Scientist: The target is a bacterial Xcc1710-like domain-containing protein: MLHQQSTPNVNTIRAIEPGRIKINDQFYDNSLLVTAEIIDNNWIVNKPEELTVEIIEELLNHQPEIIIIGSGLKHHFLDPMLTLTATQQGIGIEIMTTEAACHTYNILIGEDRDVLAALII

The starting binder is a nanobody: QVQLVESGGGLVQAGGSLRLSCAASGITSSLAVMGWYRQAPGKERELVAGILLRDDRAYYADSVKGRFTISRDNAKNTVYLQMNSLKPEDTAVYYCAALGKTSSQGPYWGQGTQVTVSS

Numbering runs sequentially along each chain, with no antibody scheme. Where does the nanobody sit?

Colleague: On a mostly helical surface, spanning the target's E49 to E57 and D79 to Q88. The structures are models, so every binding effect drawn from them is a prediction too.

The binder's V33, Y37, L47 and L99 gather around the target's M81, and Y37 also hydrogen-bonds to the target's D79. In CDR2, L52 and Y59 rest on the target's T85 and L84 respectively, while R54 and R57 form salt bridges with its E57. In CDR3, S103 lies against the target's E50.

Scientist: What does D to N at position 55, in CDR2, do?

Colleague: Predicted affinity decreases sharply. The binder's D55 has no stable contact with the target, yet with asparagine the model cannot place the nanobody reliably. The contacts don't explain this, so the starting design remains the current lead.

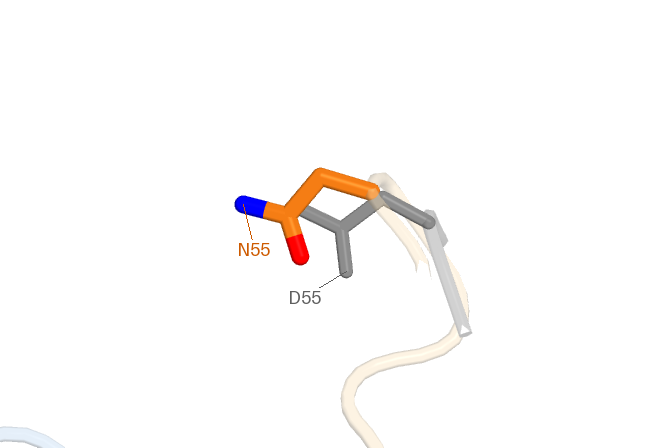
D to N at position 55, with no target residue near enough to draw; close-ups show old side chains in gray, new ones in orange and target residues in blue. Only one of the repeated predictions is pictured each time, with dashes for its possible hydrogen bonds; the text counts only contacts that most of the models share.

Scientist: And G to M at position 50, also in CDR2?

Colleague: Predicted affinity is essentially unchanged. Glycine only grazes the target's L84, whereas methionine lies against both M81 and L84. Hydrogen bonds also appear from the binder's Y60 backbone to the target's Q88, and from its S103 to the target's E49 backbone. A flexible side chain seems to fit without net benefit, and the change is not kept.

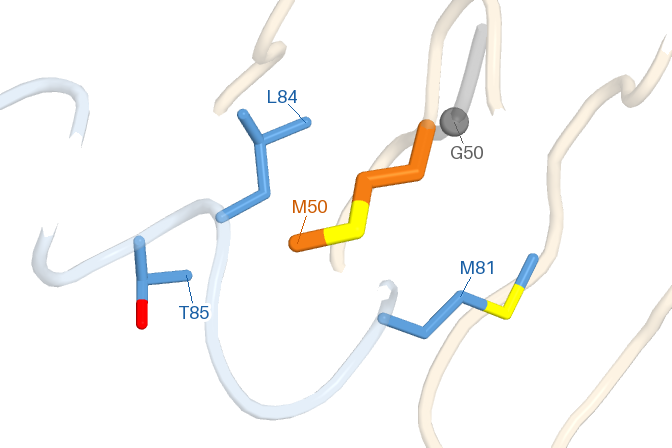
G to M at position 50, with target residues M81, L84 and T85.

Scientist: What about G to P at position 50?

Colleague: That variant is far less likely to bind, by the model. Glycine's light touch on the target's L84 gives way to no dependable pose at all. Proline restricts the backbone and lacks an amide hydrogen, which may disturb this binder strand.

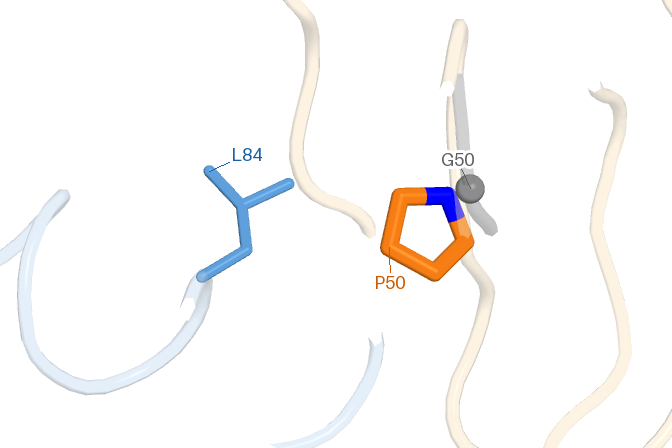
G to P at position 50, with target residue L84.

Scientist: Suppose we combine V to I at position 33, R to I at position 57 and K to S at position 101.

Colleague: Predicted affinity decreases steeply, and the placement becomes uncertain. In the current lead, V33 in CDR1 contacts the target's M81, R57 pairs with its E57, and K101 in CDR3 brushes its T52. Removing positive charges near an acidic surface could hurt, as could extra bulk beside M81, but the effects can't be separated.

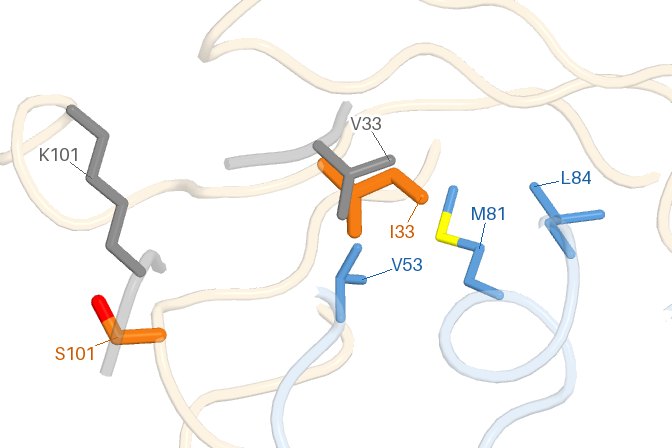
V to I at position 33 and K to S at position 101, with target residues V53, M81 and L84.

Scientist: How does P to L at position 107, in CDR3, fare?

Colleague: Predicted affinity increases. Proline makes no lasting contact, but leucine reaches the target's D79 and M81, and the binder's L52 picks up the target's L84. The longer nonpolar side chain probably helps bury M81. This variant becomes the current lead.

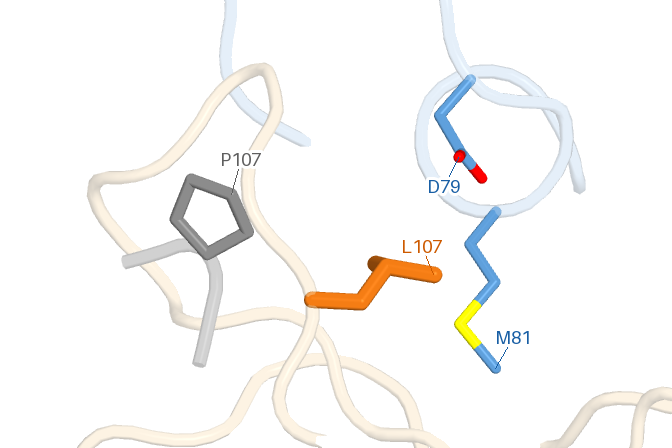
P to L at position 107, with target residues D79 and M81.

Scientist: And K to R at position 101?

Colleague: The model finds it about as likely to bind as the current lead. Lysine skims the target's T52. Arginine forms salt bridges with the target's E54 and E57, rests against E54, and makes backbone hydrogen bonds with V53 and E54. However, the binder's R54 and R57 lose their bridges to E57, so gains and losses may cancel. Lysine stays.

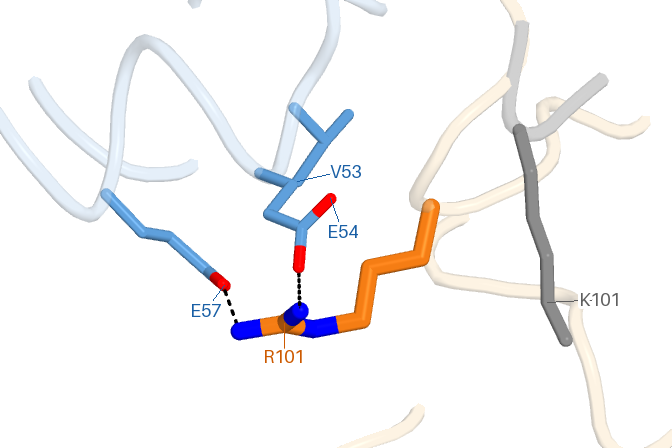
K to R at position 101, with target residues V53, E54 and E57.

Scientist: Take R to N at position 54, A to W at position 97 and S to A at position 103 together.

Colleague: Binding becomes much less likely, by the model, which finds no trustworthy pose. The binder's R54 had bridged to the target's E57, while A97 and S103 in CDR3 had only glancing contacts, A97 with the target's M81 and S103 with its L51, T52 and L82. Lost charge or a crowded tryptophan could be responsible, but neither is isolated.

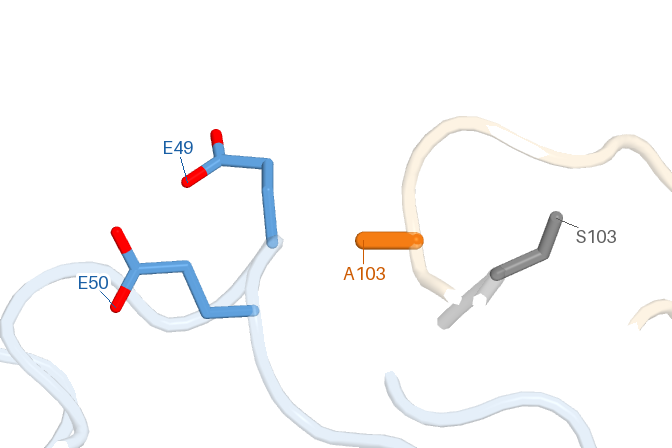
S to A at position 103, laid onto the earlier design's pose, with target residues E49 and E50.

Scientist: What happens with L to G at position 99, in CDR3?

Colleague: Predicted affinity decreases. Leucine covers the target's M81 and L82, while glycine scarcely reaches L82, and the binder's L107 loses M81 as well. New hydrogen bonds from the binder's Y37 and S104 to the target's backbone apparently don't make up for the lost hydrophobic packing.

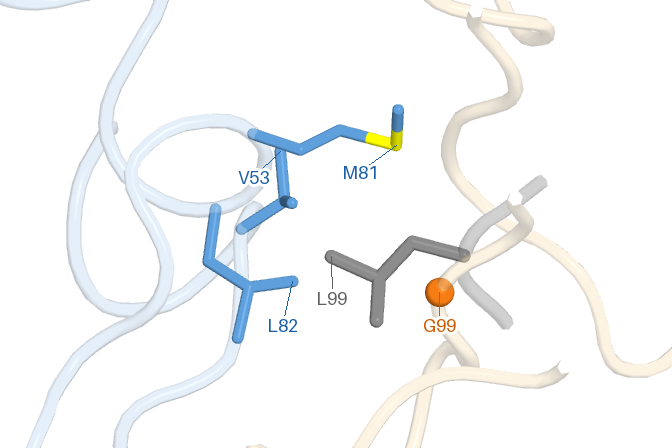
L to G at position 99, with target residues V53, M81 and L82.

Scientist: And A to M at position 32, in CDR1?

Colleague: This variant is less likely to bind, by the model. Alanine already touches the target's V53, and methionine finds no further partner. The binder's L99 and K101 gain contact with the target's V53 and E54 respectively, but its R57 loses the bridge to E57. The added bulk may nudge neighboring loops.

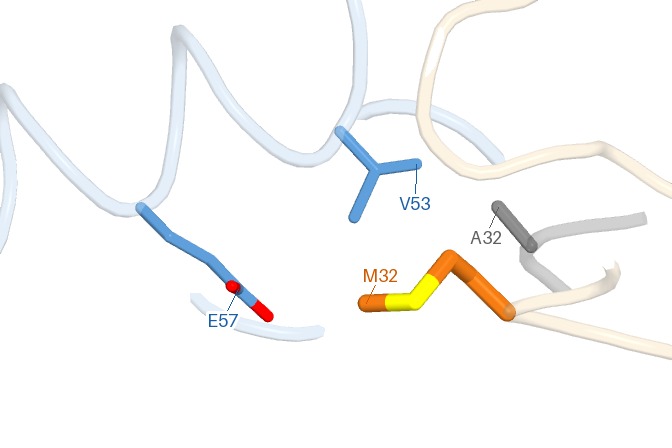
A to M at position 32, with target residues V53 and E57.

Scientist: How about L to F at position 99?

Colleague: There is a large decrease in predicted affinity. Where leucine nestles against the target's M81 and L82, phenylalanine leaves the complex without a reliable arrangement. Taken with the glycine result, this suggests a space that needs filling but cannot accommodate a rigid ring.

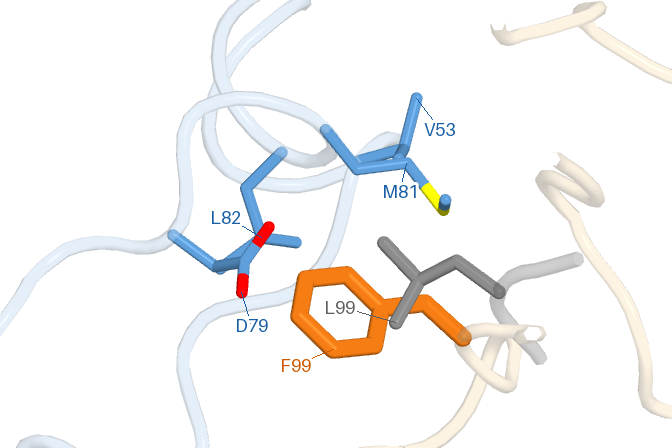
L to F at position 99, with target residues V53, D79, M81 and L82.

Scientist: What comes of G to T at position 35, G to Y at position 50 and Y to V at position 59?

Colleague: Predicted affinity decreases greatly, and no convincing pose emerges. In the current lead, G35 in CDR1 and G50 lie just within reach of the target's M81 and L84 respectively, and Y59 covers its L84 and T87. Enlarging both glycines might crowd the interface while valine gives up coverage, though no single change can be blamed.

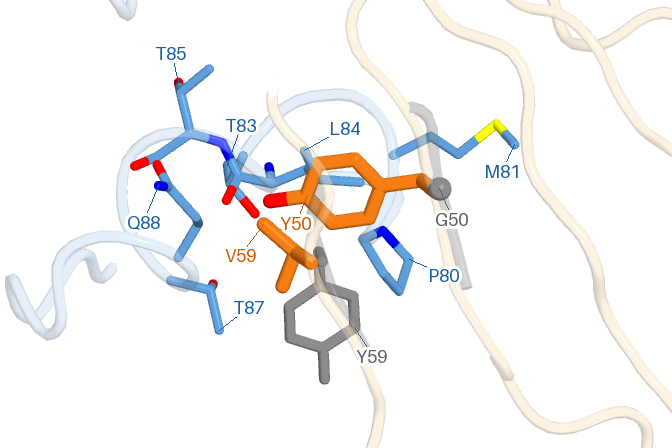
Y to V at position 59 and G to Y at position 50, laid onto the earlier design's pose, with target residues including M81, L84 and T87.

Scientist: And Y to S at position 59, A to V at position 97 and L to M at position 99?

Colleague: Predicted affinity holds about steady. Serine keeps the target's L84 but lets go of T87, valine meets M81 more fully than alanine, and methionine preserves leucine's contacts with M81 and L82. Methionine's similar size plausibly suits that space, although opposing effects could be hidden here. None of these changes is kept.

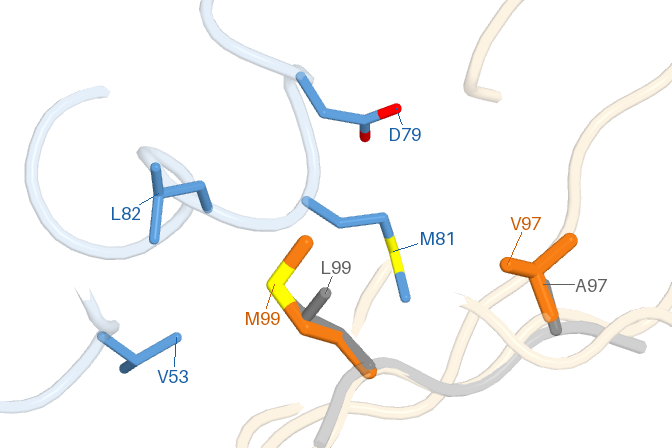
L to M at position 99 and A to V at position 97, with target residues V53, D79, M81 and L82.

Scientist: What does G to V at position 35 do alone?

Colleague: By the model, the nanobody is far less likely to bind. Glycine sits at the fringe of the target's M81, and with valine the pose is unresolved. The earlier threonine is also branched near the backbone, so both results fit the idea that there is little room here.

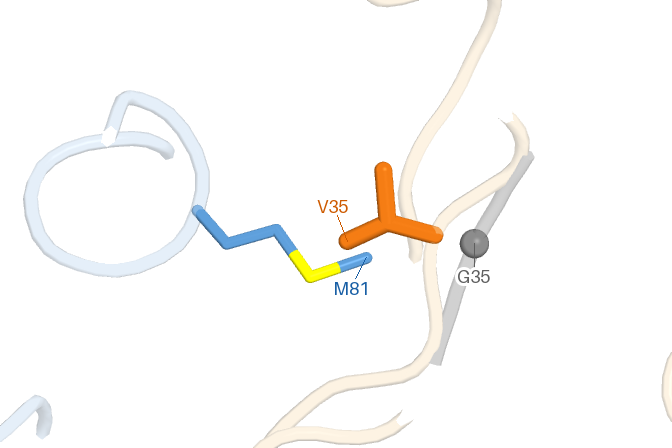
G to V at position 35, laid onto the earlier design's pose, with target residue M81.

Scientist: And R to W at position 57?

Colleague: Predicted affinity increases substantially. Arginine's salt bridge to the target's E57 is replaced by tryptophan lying against T87 and Q88. The binder's D55 now hydrogen-bonds to that Q88, its L52 shifts from the target's L84 to Q88, and its L99 reaches the target's V53, though Y59 gives up T87. A broad ring over this helix seems worth more than the exposed charge pair. This is now the current lead, carrying L107 and W57.

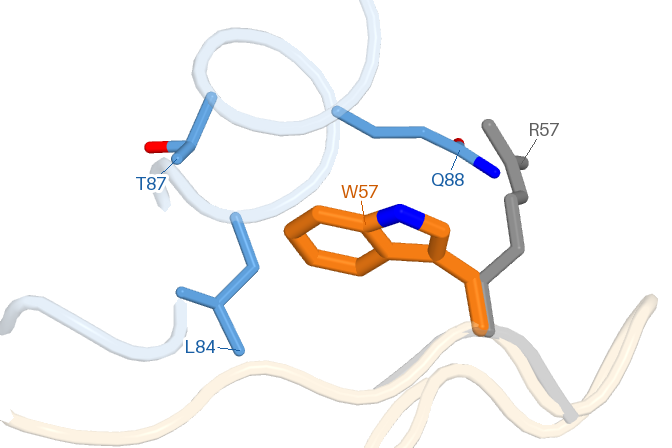
R to W at position 57, the old binder laid onto the new pose, with target residues L84, T87 and Q88.

Scientist: From there, what about G to S at position 50?

Colleague: It gives a decrease in predicted affinity. Glycine grazes the target's L84, and serine only grazes M81 and L84, although the binder's L52 and W57 gain contact with L84. Since methionine was tolerated on an earlier lead, size alone is an unlikely cause. A hydroxyl may be poorly suited to these greasy surroundings.

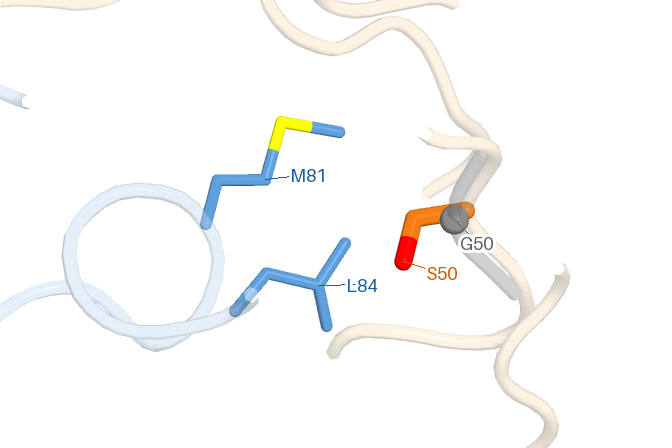
G to S at position 50, with target residues M81 and L84.

Scientist: Consider L to F at position 52, R to Q at position 54 and A to V at position 97.

Colleague: That combination is much less likely to bind, by the model. Leucine's packing on the target's T85 and Q88 dwindles to phenylalanine brushing L84, and glutamine loses arginine's bridge to E57. Valine sits more snugly on M81, but the pose shifts, and the binder's L47, W57 and T102 lose the target's P80, T87 and E54 respectively. Valine appeared in a neutral variant earlier, so the CDR2 changes are likelier causes, without proof.

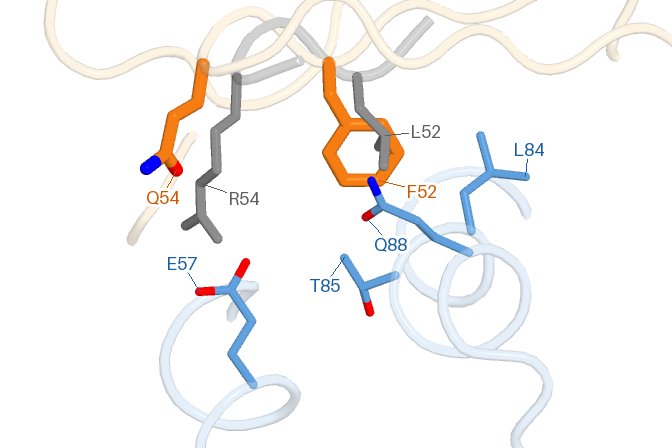
L to F at position 52 and R to Q at position 54, with target residues E57, L84, T85 and Q88.

Scientist: And L to I at position 52, K to R at position 101 and S to T at position 104?

Colleague: Together they increase predicted affinity. Isoleucine keeps the target's T85 and Q88 and adds L84. Lysine had a backbone hydrogen bond with the target's E54; arginine retains it, adds another with V53, leans on E54 and forms salt bridges with E54 and E57. In CDR3, threonine rests on the target's E50 as serine did.

Unlike in the earlier, neutral arginine variant, the binder's R54 keeps its bridge to E57. That may help, but the credit belongs to the set, which carries forward into the current lead.

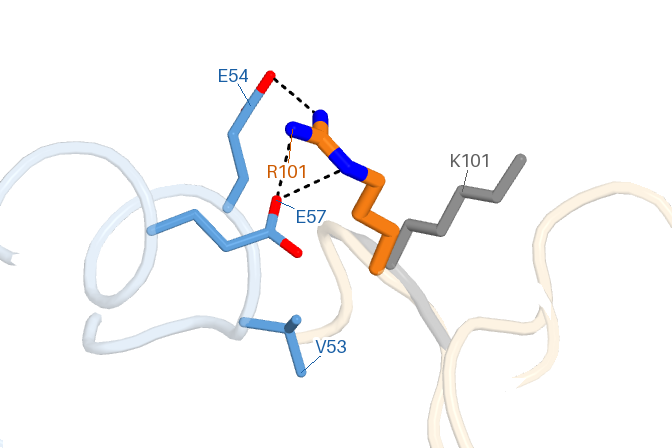
K to R at position 101, with target residues V53, E54 and E57.

Scientist: What does W to I at position 57 give?

Colleague: A marked decrease in predicted affinity. Tryptophan spans the target's T87 and Q88, whereas isoleucine reaches only Q88, and the binder's D55 loses its hydrogen bond there. Being hydrophobic seems insufficient without the ring's breadth, so tryptophan stays.

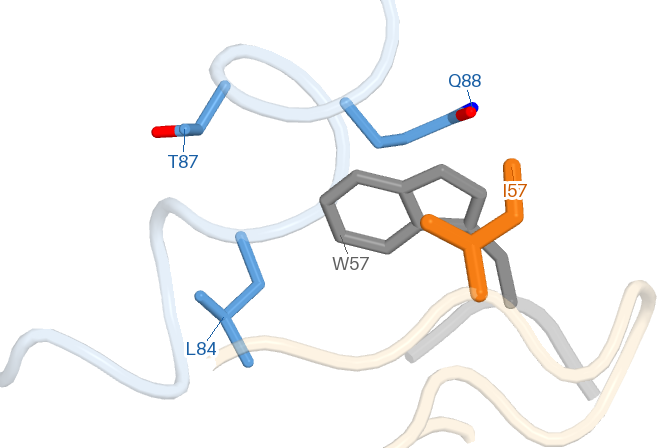
W to I at position 57, with target residues L84, T87 and Q88.

Scientist: Which design comes out best overall?

Colleague: The one carrying I52, W57, R101, T104 and L107. It has a confidently modeled interface and far higher predicted affinity than the start.

Its sequence is: QVQLVESGGGLVQAGGSLRLSCAASGITSSLAVMGWYRQAPGKERELVAGIILRDDWAYYADSVKGRFTISRDNAKNTVYLQMNSLKPEDTAVYYCAALGRTSTQGLYWGQGTQVTVSS

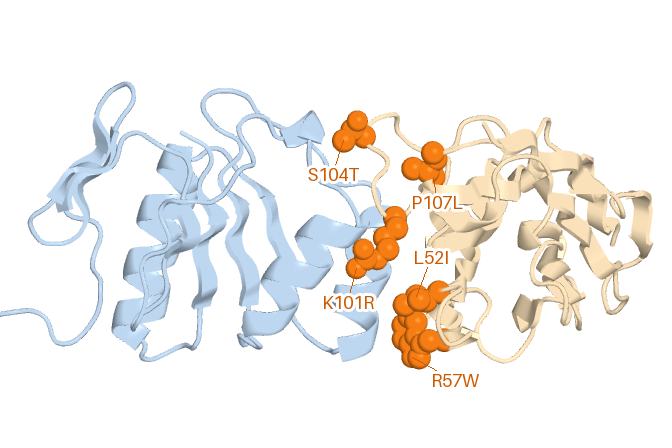
The whole final complex, with the target pale blue, the binder pale orange and side chains that differ from the start as orange spheres.

Scientist: So what does this target want from a binder?

Colleague: The predictions favor close nonpolar packing around the target's M81, supplied by the binder's V33, Y37, L47, A97, L99 and L107, with Y37 hydrogen-bonding to the target's D79. Position 99 suits a medium-sized side chain such as leucine, or possibly methionine.

Along the target's L84 to Q88, they favor an aliphatic residue at binder position 52 and a broad aromatic at 57, with Y59 alongside and D55 retained. Facing the target's acidic E54 and E57, they favor arginines at binder positions 54 and 101, though neither is shown to help alone.

They argue against enlarging the binder's A32 or G35, and against proline or serine at 50, asparagine at 55, isoleucine at 57, and glycine or phenylalanine at 99.